Target, the PTS EIIB type-2 domain-containing protein from Thermoprotei: MKKPLKIVAVCGMGMGTVFLIKSNVERVLSELKVPAEVIATNISSLSTGPDVDIIVASVDFEQQLKGRGTRVVLLKNILDREELKQKLMPILKELGYLS

Starting binder: PPSEDLEELIKDTMINIIPYLLGSESKESFDYFKEKDLKTIKDYFRIYAKSEKKKQLKEMLSDPELKKFFKNNSPDVAKLYDEIMNSN

Modelled complex:
Amino acid sequence: MKKPLKIVAVCGMGMGTVFLIKSNVERVLSELKVPAEVIATNISSLSTGPDVDIIVASVDFEQQLKGRGTRVVLLKNILDREELKQKLMPILKELGYLS
Amino acid sequence: PPSEDLEELIKDTMINIIPYLLGSESKESFDYFKEKDLKTIKDYFRIYAKSEKKKQLKEMLSDPELKKFFKNNSPDVAKLYDEIMNSN
Repeated sequence: MKKPLKIVAVCGMGMGTVFLIKSNVERVLSELKVPAEVIATNISSLSTGPDVDIIVASVDFEQQLKGRGTRVVLLKNILDREELKQKLMPILKELGYLS
Repeated sequence: PPSEDLEELIKDTMINIIPYLLGSESKESFDYFKEKDLKTIKDYFRIYAKSEKKKQLKEMLSDPELKKFFKNNSPDVAKLYDEIMNSN
């Protein structure tokens, strides 16, 4: 049995748009049957969060997320389920959650 | 069809917001609300719009992408959005 991934959806200073990202990530991971816990947070809180396997955010936050050593998925369109799936799949394979 | 996918995303997004406003985010909370119909989920938003959480809810809903998402993808949710944001 594989340990659930810890994934963080990140947005700017508020807690509005981040719930769109979180929900879309949850839908994709459910479709792919990958166990995960998806946490919504803002960028200012990210450095104090739990151990994190993947960060998902808008491309707008690329500079703030650069060099963290954690795998980052950057989305041009946070509502695009297919973009999210295509960017997540290589990482999920690398981590051993997809064949 | 795409409209059904967006309607499911709308409901799931609303469901994720409720536990956050309660301070009780968990898989158990999400699973509990996932079983509810959309009417019940909307009623929770109305309750928060009349509670001490009103300011927090309205600040969250004023996020441009969330506003656009709620206003443009479901007449029922758009009506609720306007009801909340126009309240005193």

All structures and binding effects here were predicted by a model, and experiments might show otherwise.

## Mutant 1

The predicted verdict on Tyr20Phe with Tyr81Ile was poorer binding than the reference, initially the starting binder. Binder Tyr20, in helix 1, had rested against target Met15 and Phe19, while binder Tyr81, in helix 6, had no steady contact. The mutant could not be placed confidently, so its contacts offered no explanation.

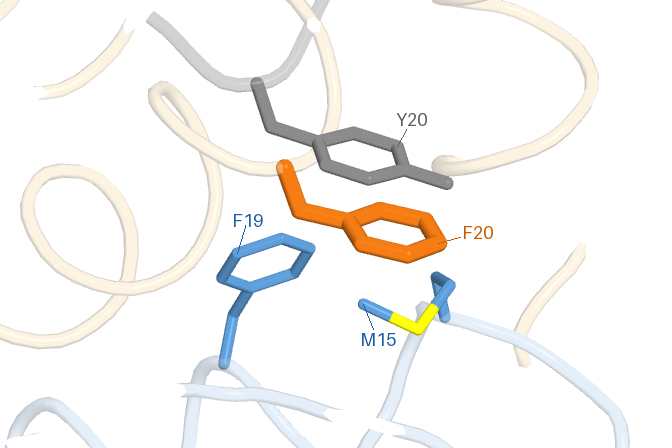
Tyr20Phe overlaid on the reference pose, with the old side chain gray, the new one orange, and target Met15 and Phe19 blue. Each close-up shows one of several predicted models, with close polar atoms joined by dashes; the discussion ignores those that don't recur across predictions.

## Mutant 2

The model indicated that Glu7Lys, Ser24Asp, Glu35Lys and Met60Ala together weakened the interface. Only binder Met60, in helix 4, had steadily touched the target, at Phe19. The mutant's pose was uncertain, but alanine may have been too short to cover that ring.

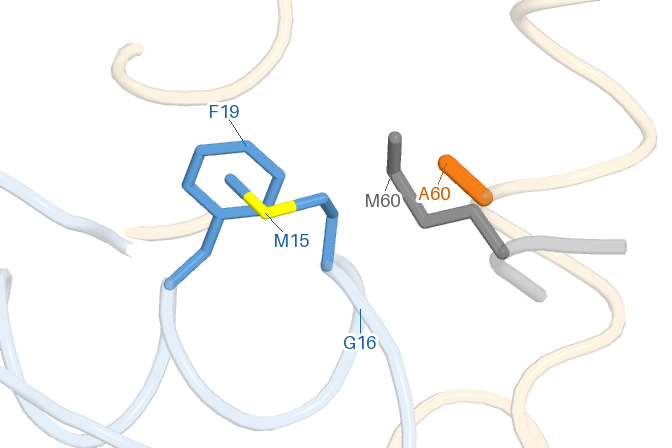
Met60Ala near target Met15, Gly16 and Phe19.

## Mutant 3

For predicted binding, the combination of Asp5Glu, Thr13Ala and Ile17Leu was detrimental. In binder helix 1, Asp5 had formed salt bridges with target Arg27 and Arg81, Thr13 had hydrogen-bonded to target Ser23, and Ile17 had met target Phe19. No reliable pose emerged. Losing the threonine hydroxyl was one plausible cost.

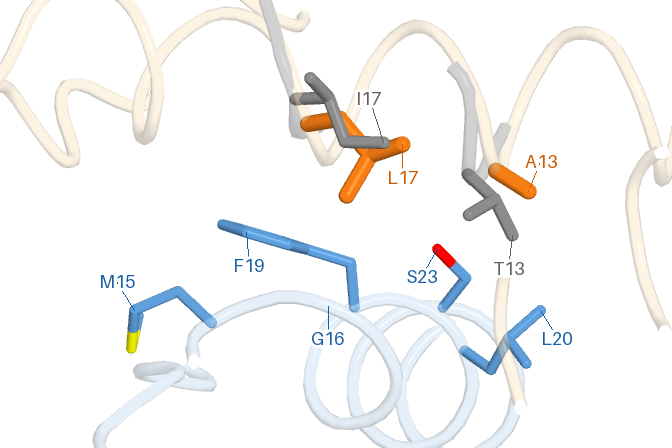
Thr13Ala and Ile17Leu overlaid on the reference pose, near target Phe19, Leu20 and Ser23.

## Mutant 4

The prediction placed Asp63Asn with Phe69Leu below the reference. Binder Asp63, in a loop, had hydrogen-bonded to the backbone and side chain of target Thr17, and binder Phe69, in helix 5, had covered target Leu20 and Leu79. The pose was unresolved, though a neutral amide might have accepted those hydrogen bonds less well than a carboxylate.

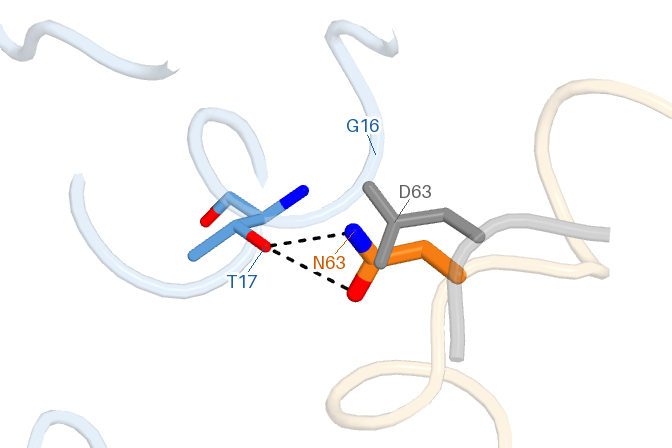
Asp63Asn beside target Gly16 and Thr17.

## Mutant 5

Compared with the reference, the mutant carrying Leu6Glu, Glu52Asp, Met60Ile and Glu65Ile ranked lower for predicted binding. Binder Met60 and Glu65 had touched target Phe19 and Thr17 respectively, and the other sites had no steady partners. Without a dependable pose, the loss could not be traced.

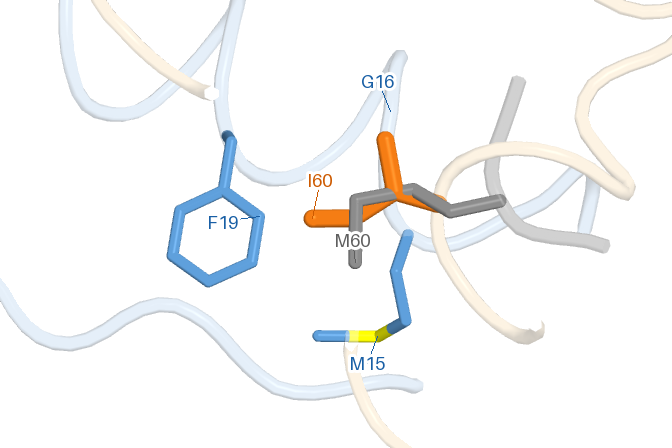
Met60Ile near target Met15, Gly16 and Phe19.

## Mutant 6

The model suggested that Tyr20Phe with Phe69Leu left affinity higher than before. Binder Phe20 kept the contacts with target Met15 and Phe19, nonpolar partners that may have suited a ring without a hydroxyl. Binder Leu69 retained target Leu20 but lost Leu79. Elsewhere, binder Glu65 reached target Ile78, and binder Asp5 lost its backbone hydrogen bond to target Arg27.

Each mutation had earlier appeared in a losing mutant, so their effects seemed to depend on the accompanying changes. Both were carried into the new reference.

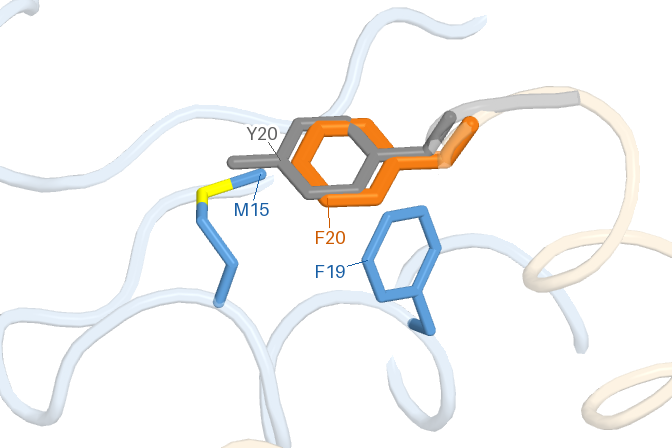
Tyr20Phe beside target Met15 and Phe19.

## Mutant 7

The computed verdict on Asp5Glu, Leu6Glu, Phe20Tyr and Glu25Ser was much poorer binding. The set lengthened the binder's acidic partner for target Arg27 and Arg81, and returned a hydroxyl to the ring beside target Met15 and Phe19. Binder Glu25 had only grazed target Phe19. No trustworthy pose was available to distinguish these effects.

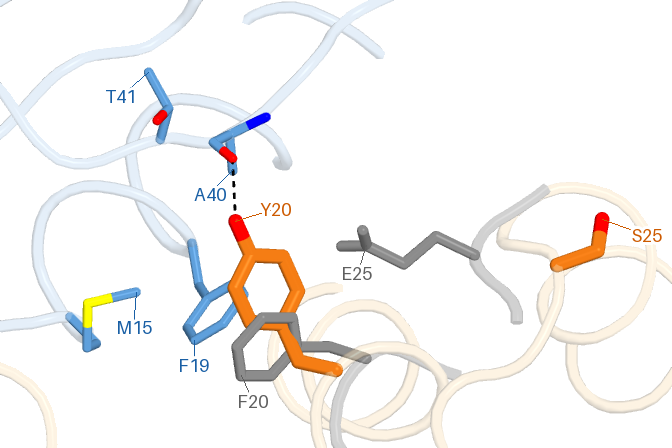
Phe20Tyr and Glu25Ser with target Met15, Phe19, Ala40 and Thr41.

## Mutant 8

According to the model, Leu9Ser with Leu66Glu greatly weakened the interface. Binder Leu9 had lain against target Leu20, Ser23 and Asn24, and binder Leu66, in helix 5, against target Gly16 and Leu20. The mutant's placement was doubtful, but polar replacements probably removed the nonpolar cover around target Leu20.

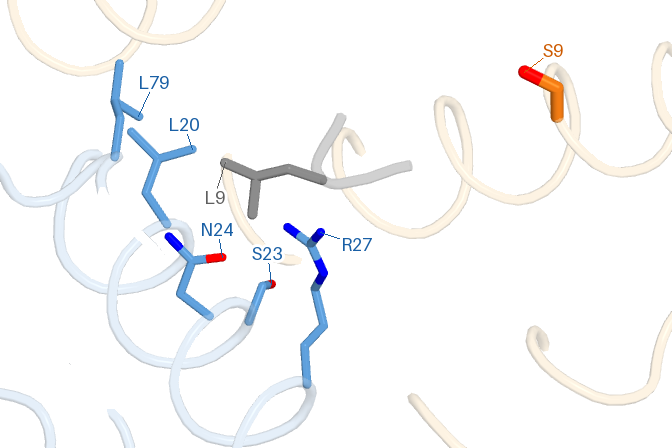
Leu9Ser overlaid on the reference pose, near target Leu20, Ser23 and Asn24.

## Mutant 9

Leu9Glu with Glu65Leu was predicted to be strongly detrimental to binding. Binder Glu65 had touched target Thr17 and Ile78, and binder Leu9 again gave way to a polar residue. The pose was uncertain, although burying a charge near target Leu20 would be expected to be costly.

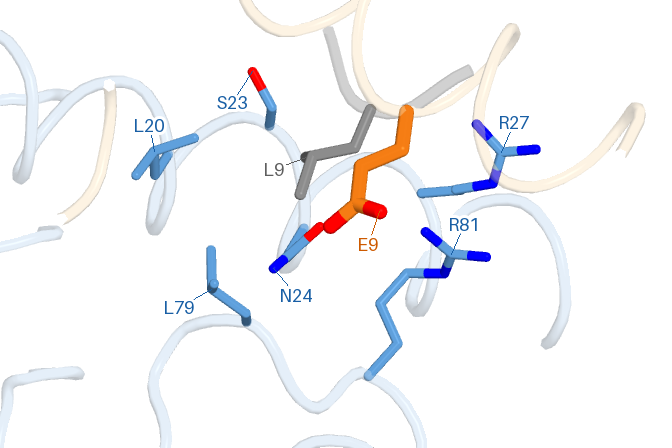
Leu9Glu near target Leu20, Ser23, Asn24 and Arg27.

## Mutant 10

The calculation put Asp5Met, Leu66Pro, Lys68Glu and Leu69Gly together far below the reference, and gave no convincing pose. Methionine could not reproduce the salt bridges of binder Asp5. Proline and glycine, both poor helix formers, replaced leucines that had met target Leu20 and may have disrupted binder helix 5.

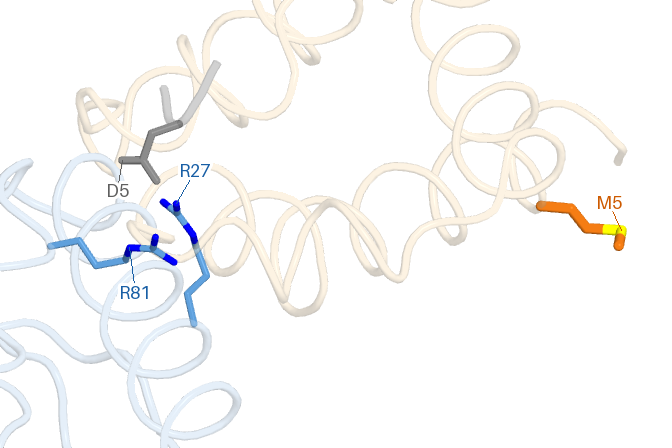
Asp5Met overlaid on the reference pose, beside target Arg27 and Arg81.

## Mutant 11

Against the reference, the mutant with Met60Ile, Glu65Gln, Leu69Gln and Tyr81Ile ranked far higher for predicted binding. Binder Ile60 touched target Met15 as well as Phe19, and binder Gln69 reached target Leu79 as well as Leu20. Binder Gln65 kept target Thr17 but lost Ile78, while binder Ile81 had no steady contact.

Elsewhere in the binder, Asp5 regained its backbone hydrogen bond to target Arg27, Leu9 reached target Leu79, and Asp63 hydrogen-bonded to the backbone of target Gly16. Broader cover of the nonpolar surface may have explained the gain, though no single mutation could be credited. This mutant became the reference.

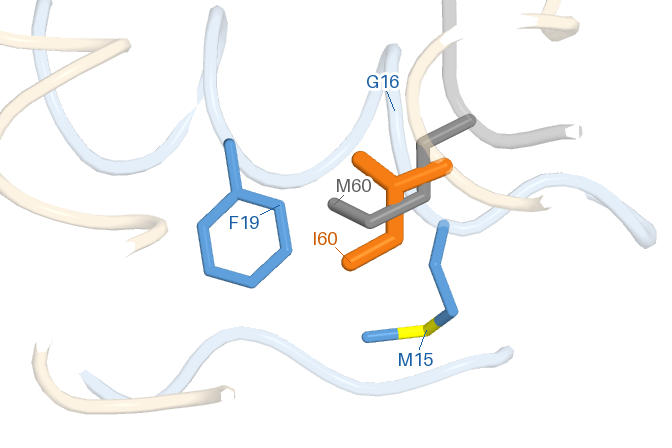
Met60Ile with target Met15, Gly16 and Phe19.

## Mutant 12

The model suggested that Pro1Ser, Pro19Asn and Glu59Ser raised affinity. None of these binder sites steadily touched the target before or after, and the hydrogen bond from binder Asp63 to target Gly16 disappeared, so contacts did not explain the gain. Removing a proline from within helix 1 may have steadied that helix. All three mutations were carried forward.

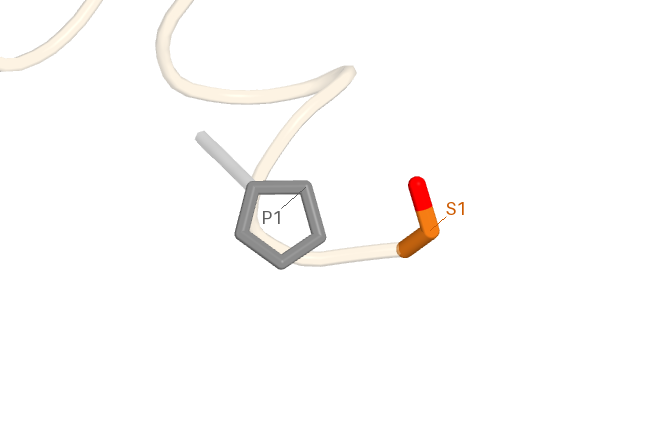
Pro1Ser with the old binder overlaid on the new pose, and no target residue near enough to draw.

## Mutant 13

For Asp5Glu, Ile10Ala, Leu66Thr and Asn73Arg, the predicted verdict was far poorer binding. Binder Leu66 had covered target Gly16 and Leu20, and binder Ile10 had brushed target Leu20. Smaller side chains may have left gaps there, and glutamate may have misaligned the salt bridges, but the pose was too uncertain to tell.

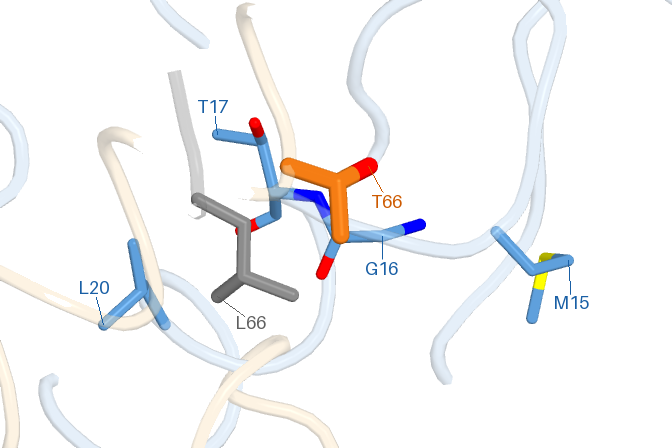
Leu66Thr overlaid on the reference pose, near target Gly16, Thr17 and Leu20.

## Mutant 14

The model indicated that Ser24Asp, Glu35Lys and Lys42Ile weakened the interface. None of these sites made steady target contact in either design. Binder Asp63 regained its hydrogen bond to target Gly16, but it and binder Gln65 no longer nestled against target Thr17. Any effect was presumably indirect.

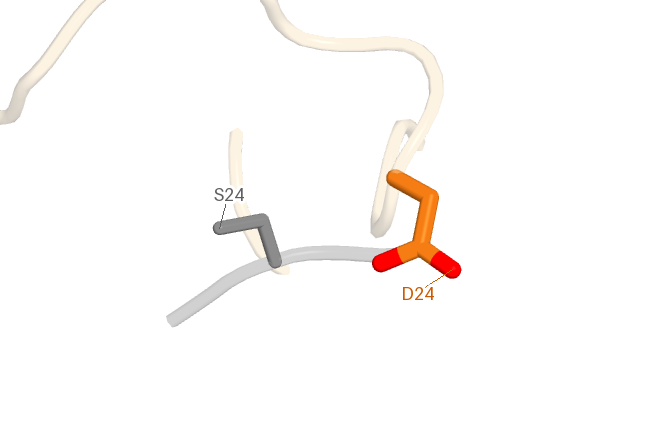
Ser24Asp with the old binder overlaid on the new pose, and no target residue within drawing range.

## Mutant 15

For predicted binding, Phe20Tyr with Ile60Met, both returns to starting residues, was highly detrimental. Binder Tyr20 kept target Phe19 but lost Met15, whereas binder Met60 touched both, as isoleucine had. Binder Asn16 gained contact with target Phe19, and binder Asp63 lost its close fit against target Thr17. The hydroxyl, the more flexible methionine, or both may have suited this nonpolar patch less well.

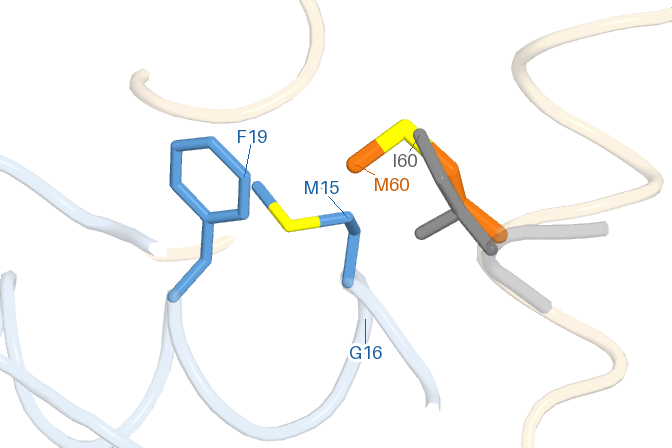
Ile60Met beside target Met15, Gly16 and Phe19.

## Mutant 16

The prediction placed Asp5Tyr, Thr13Leu and Gln65Tyr far below the reference. Binder Tyr5 touched target Arg81 but formed neither salt bridge. Binder Leu13 still met target Phe19 and Leu20 but lost the hydrogen bonds to Ser23, and binder Tyr65 stayed against target Thr17.

Binder Glu8 and Asp12 took up salt bridges with target Arg27, while binder Leu9, Phe20 and Gln69 lost contact with target Arg27, Met15 and Leu20 respectively. The new charge pairs apparently did not compensate.

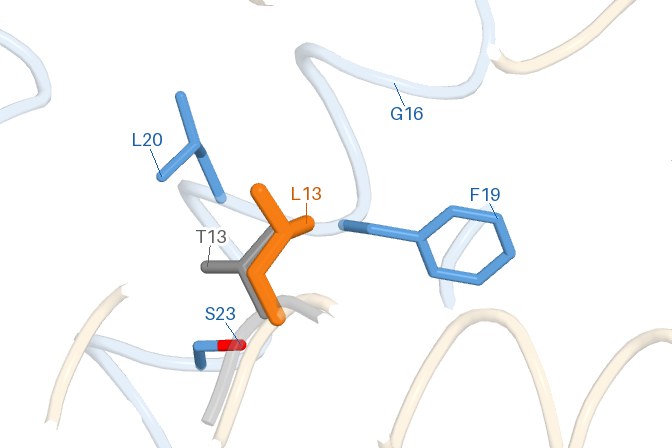
Thr13Leu near target Phe19, Leu20 and Ser23.

## Mutant 17

Relative to the reference, the mutant bearing Phe20Ser, Glu25Gln, Gln56Glu and Gln69Phe ranked much lower for predicted binding. Binder Ser20 kept target Phe19 but lost Met15. In a binder loop, Glu25 had formed a salt bridge with target Lys22, whereas Gln25 hydrogen-bonded to that lysine and to the backbone of target Ala40. Binder Phe69 kept glutamine's partners, but binder Leu9 lost target Arg27 and Leu79. Giving up both a ring and a charge pair may have outweighed the new hydrogen bonds.

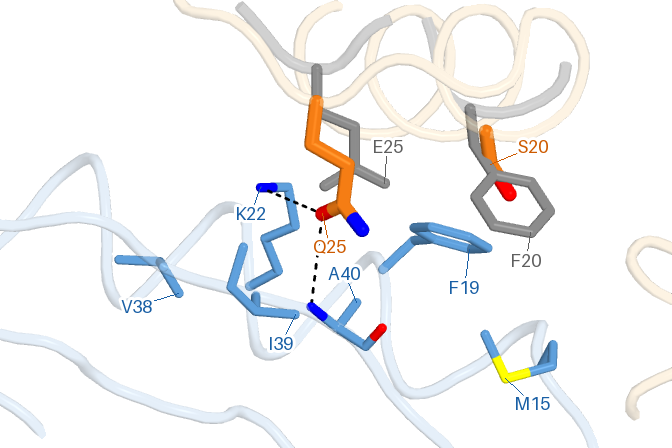
Glu25Gln and Phe20Ser with target Met15, Phe19, Lys22 and Ala40.

## Mutant 18

The model suggested that Phe20Tyr, Pro64Lys, Gln65Ile and Gln69Phe left affinity far lower than before. The set restored the hydroxyl near target Met15 and Phe19, and made nonpolar the binder glutamines that had met target Thr17, Leu20 and Leu79. No secure pose was found, so the cause remained open.

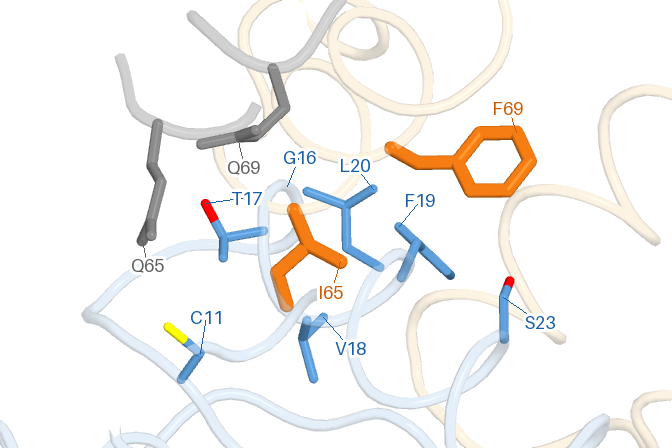
Gln65Ile and Gln69Phe overlaid on the reference pose, near target Gly16, Thr17 and Leu20.

## What the predictions favored

Mutant 12 was the best design overall, with a confidently modelled interface and far better predicted binding than the start. It carried Pro1Ser, Pro19Asn, Tyr20Phe, Glu59Ser, Met60Ile, Glu65Gln, Phe69Gln and Tyr81Ile.

Final binder: SPSEDLEELIKDTMINIINFLLGSESKESFDYFKEKDLKTIKDYFRIYAKSEKKKQLKSILSDPQLKKQFKNNSPDVAKLIDEIMNSN

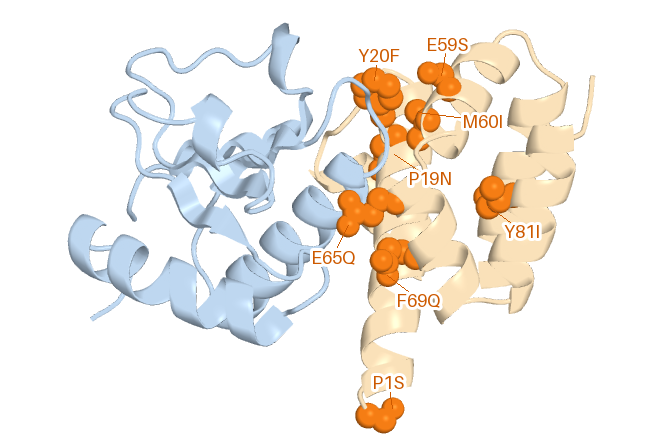
The final complex, with the target pale blue, the binder pale orange, and side chains that differ from the start as orange spheres.

The predictions favored nonpolar cover for target Met15, Phe19, Leu20 and Leu79. Binder Phe20 and Ile60 shared the first two, with Ile17 also against Phe19. Binder Leu66 met target Leu20, and binder Leu6 and Leu9 reached target Leu79. Nearby, glutamines served at binder positions 65 and 69, so contact did not always call for a hydrophobic residue.

Around this patch, the favored design matched the target's polar groups. Binder Asp5 paired with target Arg27 and Arg81, and binder Glu25 with target Lys22. Binder Thr13 hydrogen-bonded to target Ser23, binder Asn16 to target Ser23 and Glu26, and binder Asp63 to target Thr17.

Because mutations always came in groups, the cautions applied to combinations. The predictions disfavored those that replaced binder Asp5, Thr13 or Asp63, put polar or helix-breaking residues in place of Leu9 or Leu66, or exchanged Phe20 for tyrosine or serine.